The starting design is a 72-residue helical minibinder that lays its third and fourth helices against a HicB family antitoxin from Euryarchaeota, part of a type II toxin-antitoxin system.

Target sequence: MKIIFTALIKGEAEGGYSVLCPELGVASQGETIGEVKKNMVEAVELYLESAKDIGILEEILEEAGIDIKTTKEPIVLSEYVSTPLQACLE

Starting binder sequence: SMEFVRQLRKAKTLEEAREIASRLEKAVFGMPGLTKIEKAMLLLQHLAAGVPPEFAREVFEDAEEFIKKPMN

This is the structural model for those sequences.
């Protein structure tokens, strides 16, 4: 079963990246964008598998607005990079 | 919240992961104003974010059994 979800990726001031799926409430992190995407997929898969095992998967997907019959590729809707900027004055 | 996730990511043994998860279970299920389903969602979300892969099966099994207990 393919699940399409939103991944909001953000660079951290201390280095690395964080990610949030707002519709599922799952978060993760990683050192690179590739790692954070992989970690996020793993986290979402664990969450949904456990939700299935305890009988709340359909409720979670309905609240998230996810159609379980959808076969589209995962879509990253936005990426955020946070960086300090420095201006030089004469 | 995120403090439990950070502690889980640092766990070096299954026993540590289970202890941290048990504290998280009690903290989440002790929150007022949430339904059982909302508490289950919150617990599983935090475990998914924090638990090291090598401990995930056992920690999630413990959490599932905790969630399945009848509420008094």
């Amino acid at each position: 079963m393919k699940i399409i979800f939103t991944a909001l990726i953000k660079g951290e001031a201390e280095g690395g990246y964080s990610v949030l799926c707002p519709e599922l409430g799952v978060a993760s992190q990683g050192e690179t964008i590739g790692e954070v995407k992989k970690n996020m997929v793993e986290a979402v898969e664990l969450y949904l598998e456990s939700a299935k095992d305890i009988g709340i998967l359909e409720e979670i997907l309905e609240e998230a607005g996810i159609d379980i019959k959808t076969t589209k590729e995962p879509i990253v809707l936005s990426e955020y990079v946070s960086t300090p900027l420095q201006a030089c004055l004469e | 919240s995120m403090e439990f996730v950070r502690q889980l990511r640092k766990a070096k043994t299954l026993e540590e992961a289970r202890e941290i998860a048990s504290r998280l279970e009690k903290a989440v299920f002790g929150m007022p104003g949430l339904t059982k389903i909302e508490k289950a969602m919150l617990l599983l979300q935090h475990l998914a974010a924090g638990v090291p892969p090598e401990f995930a099966r056992e920690v999630f099994e413990d959490a599932e059994e905790f969630i399945k207990k009848p509420m008094n």

Every structure and binding effect described here is computed, and none is measured in a laboratory.

From binder helix 3, L44 and A48 rest against target Y47, M41 touches target I60, and Q45 hydrogen-bonds to target Y47 and the backbone of target L24. From helix 4, A56 and F60 meet target L46, while I67 and K68 meet target I54. Binder E64 hydrogen-bonds to target S50 and lies near the similarly charged target D53. Helix 1 contributes R9, which hydrogen-bonds to Q29 on a target strand.

## Step 1: M41K and A56K

The predicted affinity of the M41K, A56K variant rises above that of the starting design. Binder position 41 trades its nonpolar contact with target I60 for a salt bridge to target E63. Binder K56 lies against target L46 as the alanine did, and neighboring R57 gains a salt bridge to target E49. Added positive charge plausibly suits this acidic surface, though neither swap is tested alone. Both are carried forward in the working design.

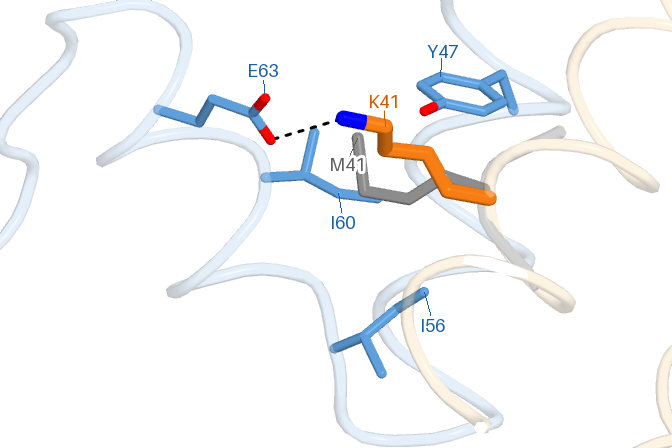
Binder swap M41K near target Y47, I56, I60 and E63, with the old side chain gray, the new one orange and target residues blue. Only one of the repeated predictions is pictured each time, with dashes for its possible hydrogen bonds; the text goes by what most predictions agree on, which may be fewer bonds.

## Step 2: A40V and K68Y

Modelling A40V with K68Y suggests far poorer binding. On helix 3, valine settles against target I56, which alanine only grazed. The tyrosine keeps lysine's contact with target I54 and adds a hydrogen bond to the backbone of target D53. These contacts do not explain the loss, although removing a positive charge near an acidic residue may contribute. The working design stands.

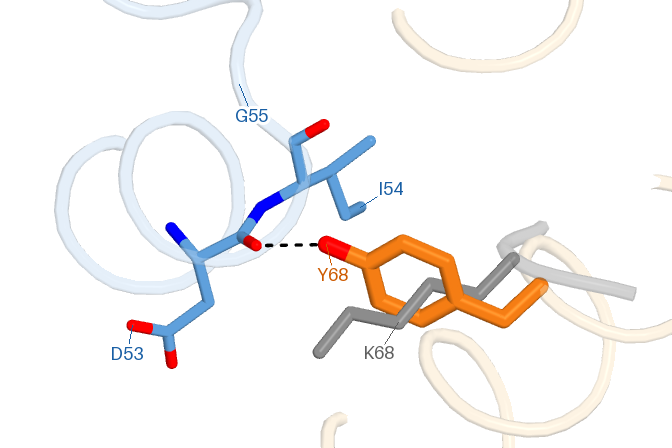
Binder swap K68Y beside target D53, I54 and G55.

## Step 3: R9N, L44K and E64F

The computed effect of R9N, L44K and E64F on target engagement is a large reduction, and the swaps are dropped. The variant cannot be placed reliably, so its contacts are unknown. In the working design, binder R9 and E64 hydrogen-bond to target Q29 and S50 respectively, and L44 covers target Y47 and S50. Asparagine may fall short, phenylalanine cannot make the hydrogen bond, and lysine may bury a charge.

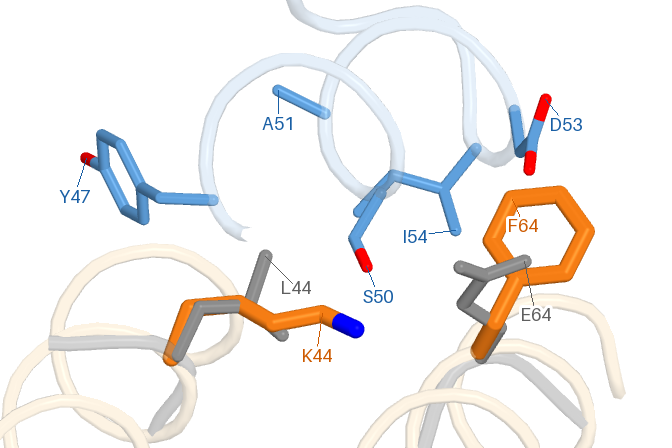
Binder swaps E64F and L44K, overlaid on the earlier design's pose, with target Y47, S50, A51, D53 and I54.

## Step 4: Q45I and F60Y

The Q45I, F60Y variant looks, in the prediction, like a far worse binder than the working design and is set aside. No dependable arrangement emerges. Isoleucine cannot reproduce the hydrogen bond from binder Q45 to the backbone of target L24, and tyrosine adds a polar hydroxyl to a ring that sat against target L46. Either could be costly.

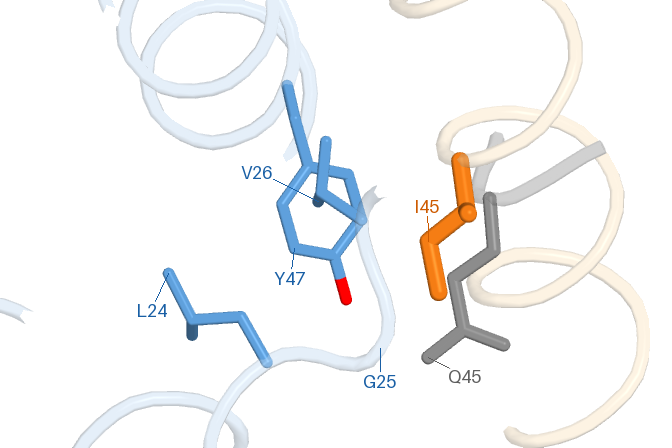
Binder swap Q45I with target L24, G25, V26 and Y47.

## Step 5: A40L, L44K and F60G

With A40L, L44K and F60G, expected affinity sinks far below that of the working design, which is retained. The variant's position on the target is uncertain. Leucine may crowd the spot where binder A40 skims target I54 and I56, lysine would bring charge against target Y47, and glycine removes the ring from target L46 while possibly loosening helix 4.

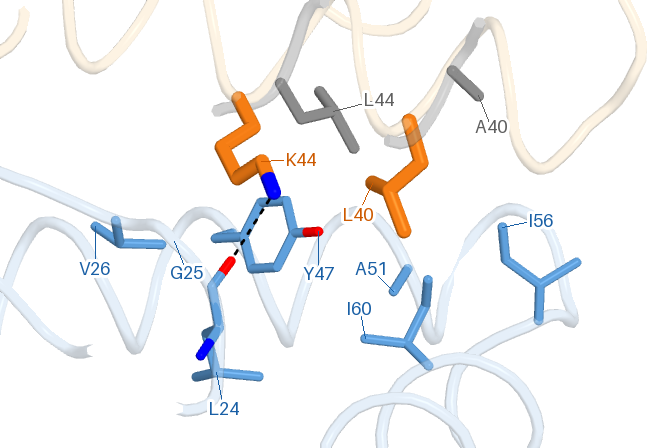
Binder swaps L44K and A40L among target residues including Y47, A51, I56 and I60.

## Step 6: Q7E and T13S

Modelling Q7E with T13S suggests essentially unchanged binding. Binder position 7 lies in helix 1 and position 13 in a loop, and neither makes lasting contact with the target before or after, which probably explains the indifference. The pair is not adopted.

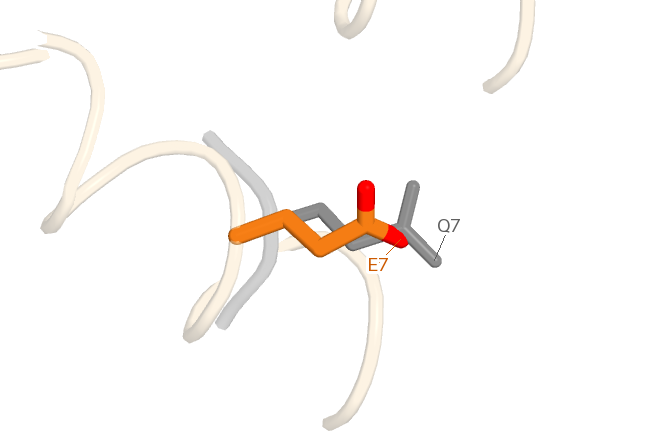
Binder swap Q7E, with no target residue near enough to be drawn.

## Step 7: I37K, K41W and P53S

With I37K, K41W and P53S, computed target engagement is comparable to that of the working design. On helix 3, K37 still touches target I56, turns a packing contact with target E59 into a salt bridge, and hydrogen-bonds to the backbone of target G55. Binder W41 gives up the salt bridge to target E63 and spreads over target I56, E59, I60 and E63. On helix 4, where proline only brushed target N39, S53 rests against it and hydrogen-bonds to target S28 and Q29.

Elsewhere, binder A48 gains a backbone hydrogen bond with target A27, but binder Q45 loses its bond to target L24. Gains and losses may cancel, and the swaps are not kept.

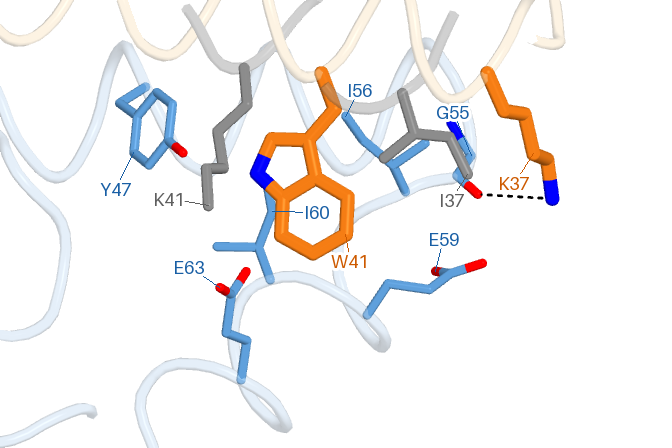
Binder swaps K41W and I37K with target Y47, G55, I56, E59, I60 and E63.

## Step 8: K56I, E64Y and K68G

The K56I, E64Y, K68G variant is predicted to be a much worse binder than the working design and is discarded. Its contacts cannot be read with confidence. All the swaps fall on helix 4, where the old side chains met target L46, S50, D53 and I54. Lost positive charge, a bulky ring and a helix-weakening glycine are all possible causes.

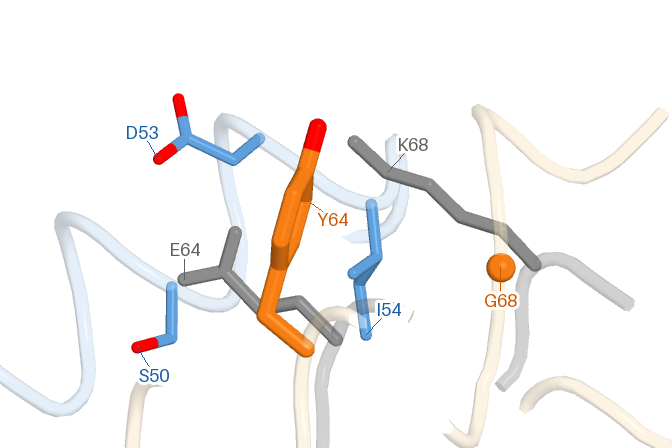
Binder swaps E64Y and K68G near target S50, D53 and I54.

## Step 9: L44S and E64Y

The L44S, E64Y variant's predicted affinity falls far below that of the working design, so neither swap stays. The model finds no trustworthy placement. Serine is probably too small and polar to replace binder L44 against target Y47. Tyrosine removes the negative charge near target D53, but may fit poorly where binder E64 bonded to target S50.

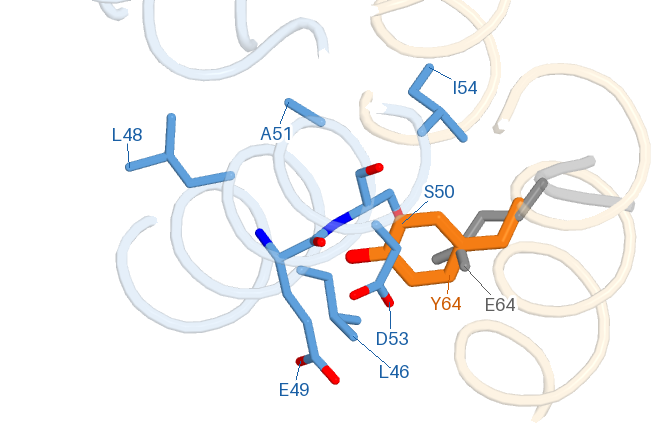
Binder swap E64Y, overlaid on the earlier design's pose, with target residues including E49, S50, D53 and I54.

## Step 10: Q7E, S22E and E64R

Modelling Q7E, S22E and E64R suggests far better binding. Binder positions 7 and 22, in helices 1 and 2, stay clear of the target. At position 64, arginine preserves the hydrogen bond to target S50, ends the like-charge pairing with target D53 and forms a salt bridge to target E49. Binder K56 also gains contact with target A43, and R57 with target L46, although binder E65 now sits near target D53.

A long, positive side chain plausibly complements this acidic patch, but the gain can be assigned only to the swaps together. All three enter the working design.

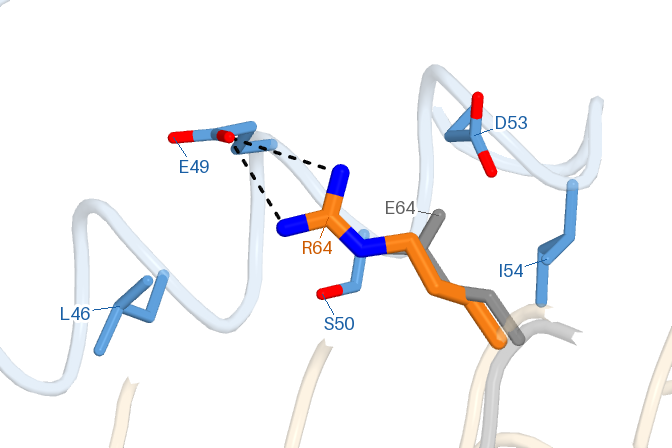
Binder swap E64R with target L46, E49, S50, D53 and I54.

## Step 11: R9G, A49L and F60I

Together, R9G, A49L and F60I sharply reduce predicted target engagement and are rejected. Glycine loses the hydrogen bond to target Q29. Isoleucine at binder position 60 still reaches target L46 but no longer target Y47, which the ring also touched. On helix 3, L49 fits against target A27 and S28, on a strand that alanine scarcely reached, but this apparently does not compensate.

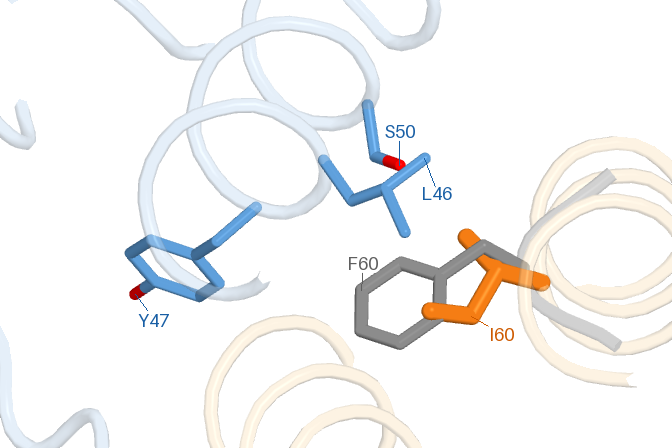
Binder swap F60I with target L46, Y47 and S50.

## Step 12: P53Q, E65H and K68R

The P53Q, E65H, K68R variant looks, by computation, like a worse binder than the working design and is not kept. Along helix 4, glutamine adds a hydrogen bond to target E42, histidine removes the like charge near target D53, and arginine retains lysine's salt bridge to that aspartate and its contact with target I54. Binder K56 loses target A43, but otherwise the contacts offer little explanation.

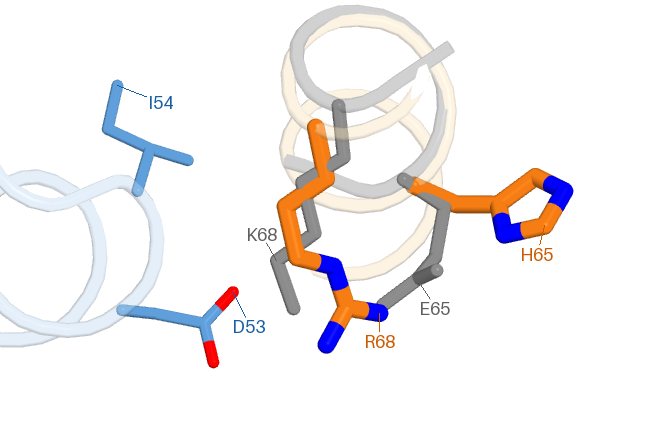
Binder swaps K68R and E65H beside target D53 and I54.

## Step 13: I37A and I67V

The I37A, I67V variant's expected affinity stays about level with the working design. Alanine only grazes target I56, where isoleucine made firm contact, while valine still reaches target I54. Binder K41 slips off target I60, and K68 off target I54. The full bulk of these isoleucines seems dispensable, but the working design keeps them.

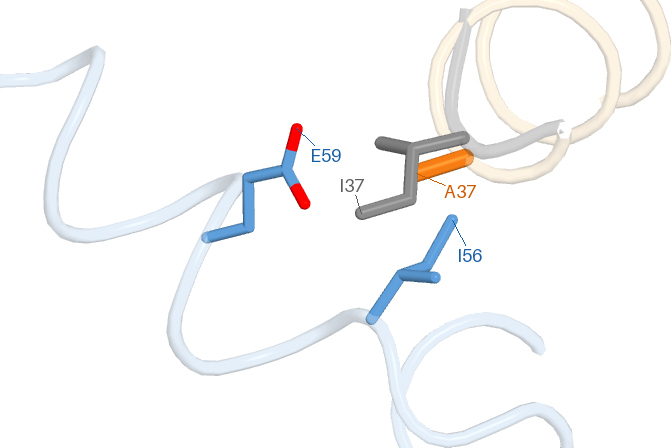
Binder swap I37A near target I56 and E59.

## Step 14: Q45R and R64K

Modelling Q45R with R64K suggests poorer binding, and the pair is dropped. Binder R45 keeps glutamine's contacts and adds a hydrogen bond to target Y47 and a salt bridge to target E63. Binder K64 pairs with target D53, giving up arginine's salt bridge to target E49 and hydrogen bond to target S50. Positive charge alone may not suffice at position 64, though a cost from Q45R cannot be excluded.

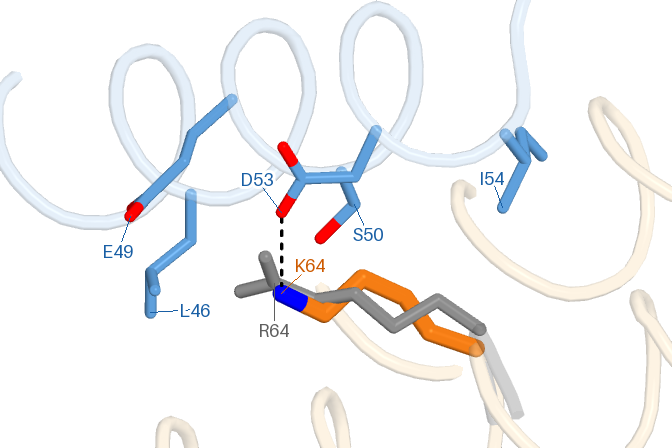
Binder swap R64K with target L46, E49, S50, D53 and I54.

## Step 15: K56F and R57K

The computed effect of K56F and R57K is reduced target engagement, so the working design stands. Phenylalanine keeps lysine's contacts with target A43 and L46 and also meets target E42. The shorter K57 hardly reaches target L46, and binder positions 57 and 64 both lose their salt bridges to target E49. As in step 14, weaker pairing with that glutamate may underlie the decline.

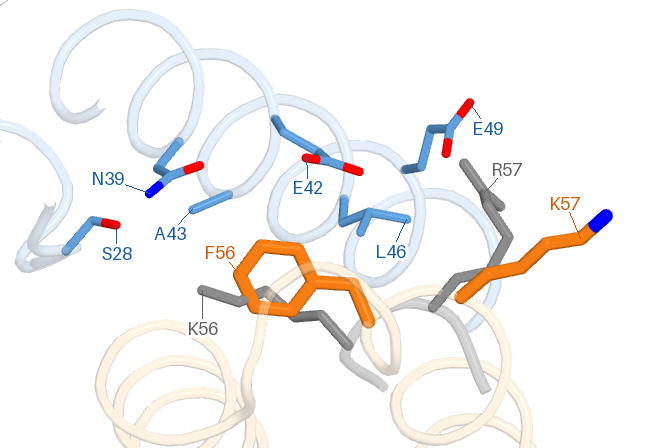
Binder swaps K56F and R57K among target residues including E42, A43, L46 and E49.

## Step 16: K41R and F60V

The K41R, F60V variant is modelled as a far worse binder than the working design and is set aside. Arginine reproduces lysine's contacts with target I60 and E63. Valine touches target L46 but misses target Y47, and binder R9 comes away from target Q29. The resemblance to step 11 points toward the missing ring, without isolating it.

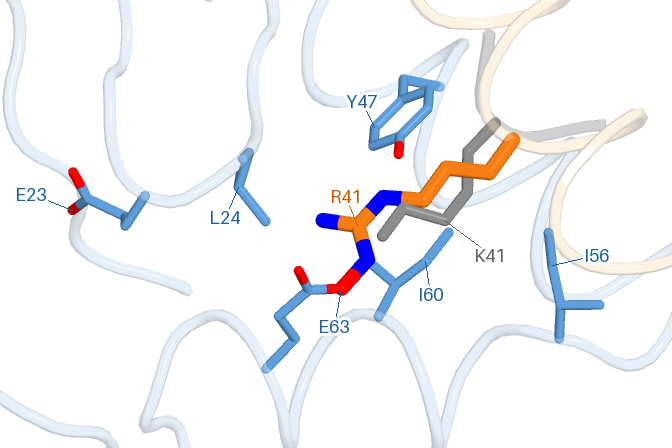
Binder swap K41R among target residues including Y47, I60 and E63.

## Step 17: R9L and K68M

With R9L and K68M, predicted affinity drops far below that of the working design, and neither is kept. Leucine still touches target Q29 but cannot hydrogen-bond to it. Methionine stays on target I54 but loses the salt bridge to target D53, and binder R64 switches from target E49 to D53. Nonpolar packing seems a poor substitute for these polar links.

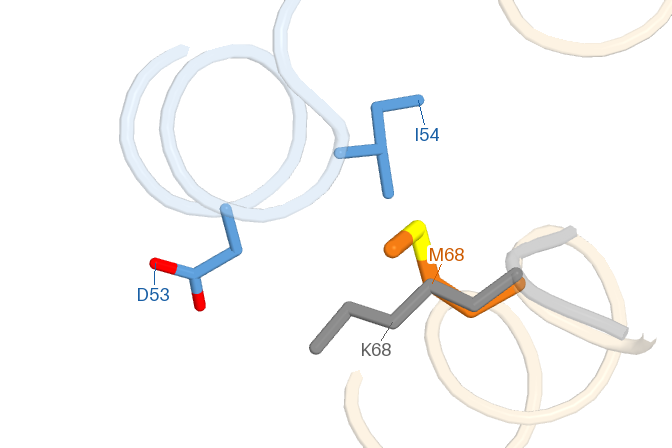
Binder swap K68M beside target D53 and I54.

## What the target asks of a binder

The best design overall comes from step 10. It carries Q7E, S22E, M41K, A56K and E64R, and is predicted to bind far better than the start, through a confidently modelled interface.

Final binder sequence: SMEFVRELRKAKTLEEAREIAERLEKAVFGMPGLTKIEKAKLLLQHLAAGVPPEFKREVFEDAREFIKKPMN

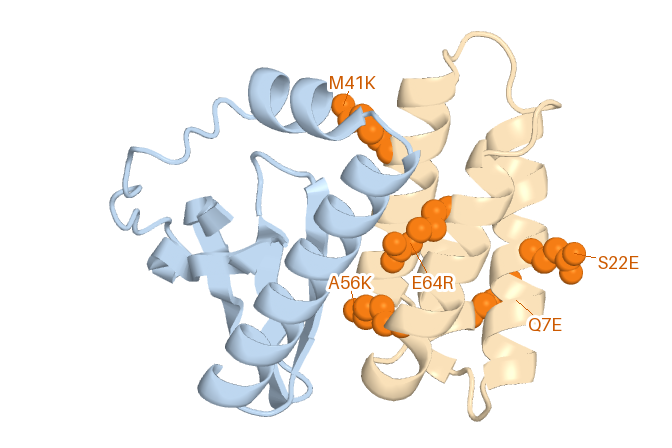
The whole final complex, with the target pale blue, the binder pale orange and side chains that differ from the start as orange spheres.

The predictions favor a nonpolar center bordered by positive charge. In the center, binder L44 and F60 cover target L46, Y47 and S50. Around them, binder K41 pairs with target E63, R57 and R64 with target E49, and K68 with target D53, while K56 lies along target A43 and L46. Binder R9 and Q45 supply hydrogen bonds to target Q29 and the backbone of target L24. Binder positions 37, 41 and 67 appear to allow some variety.

Because swaps always come in groups, preferences at single positions remain inferences. With that limit, the predictions argue against a charged or small polar residue at binder position 44, replacing F60 or R9, an acidic or aromatic residue at 64, and removing the charge at 68. They lean toward arginine over lysine facing target E49, and toward preserving these interactions over simply adding contacts.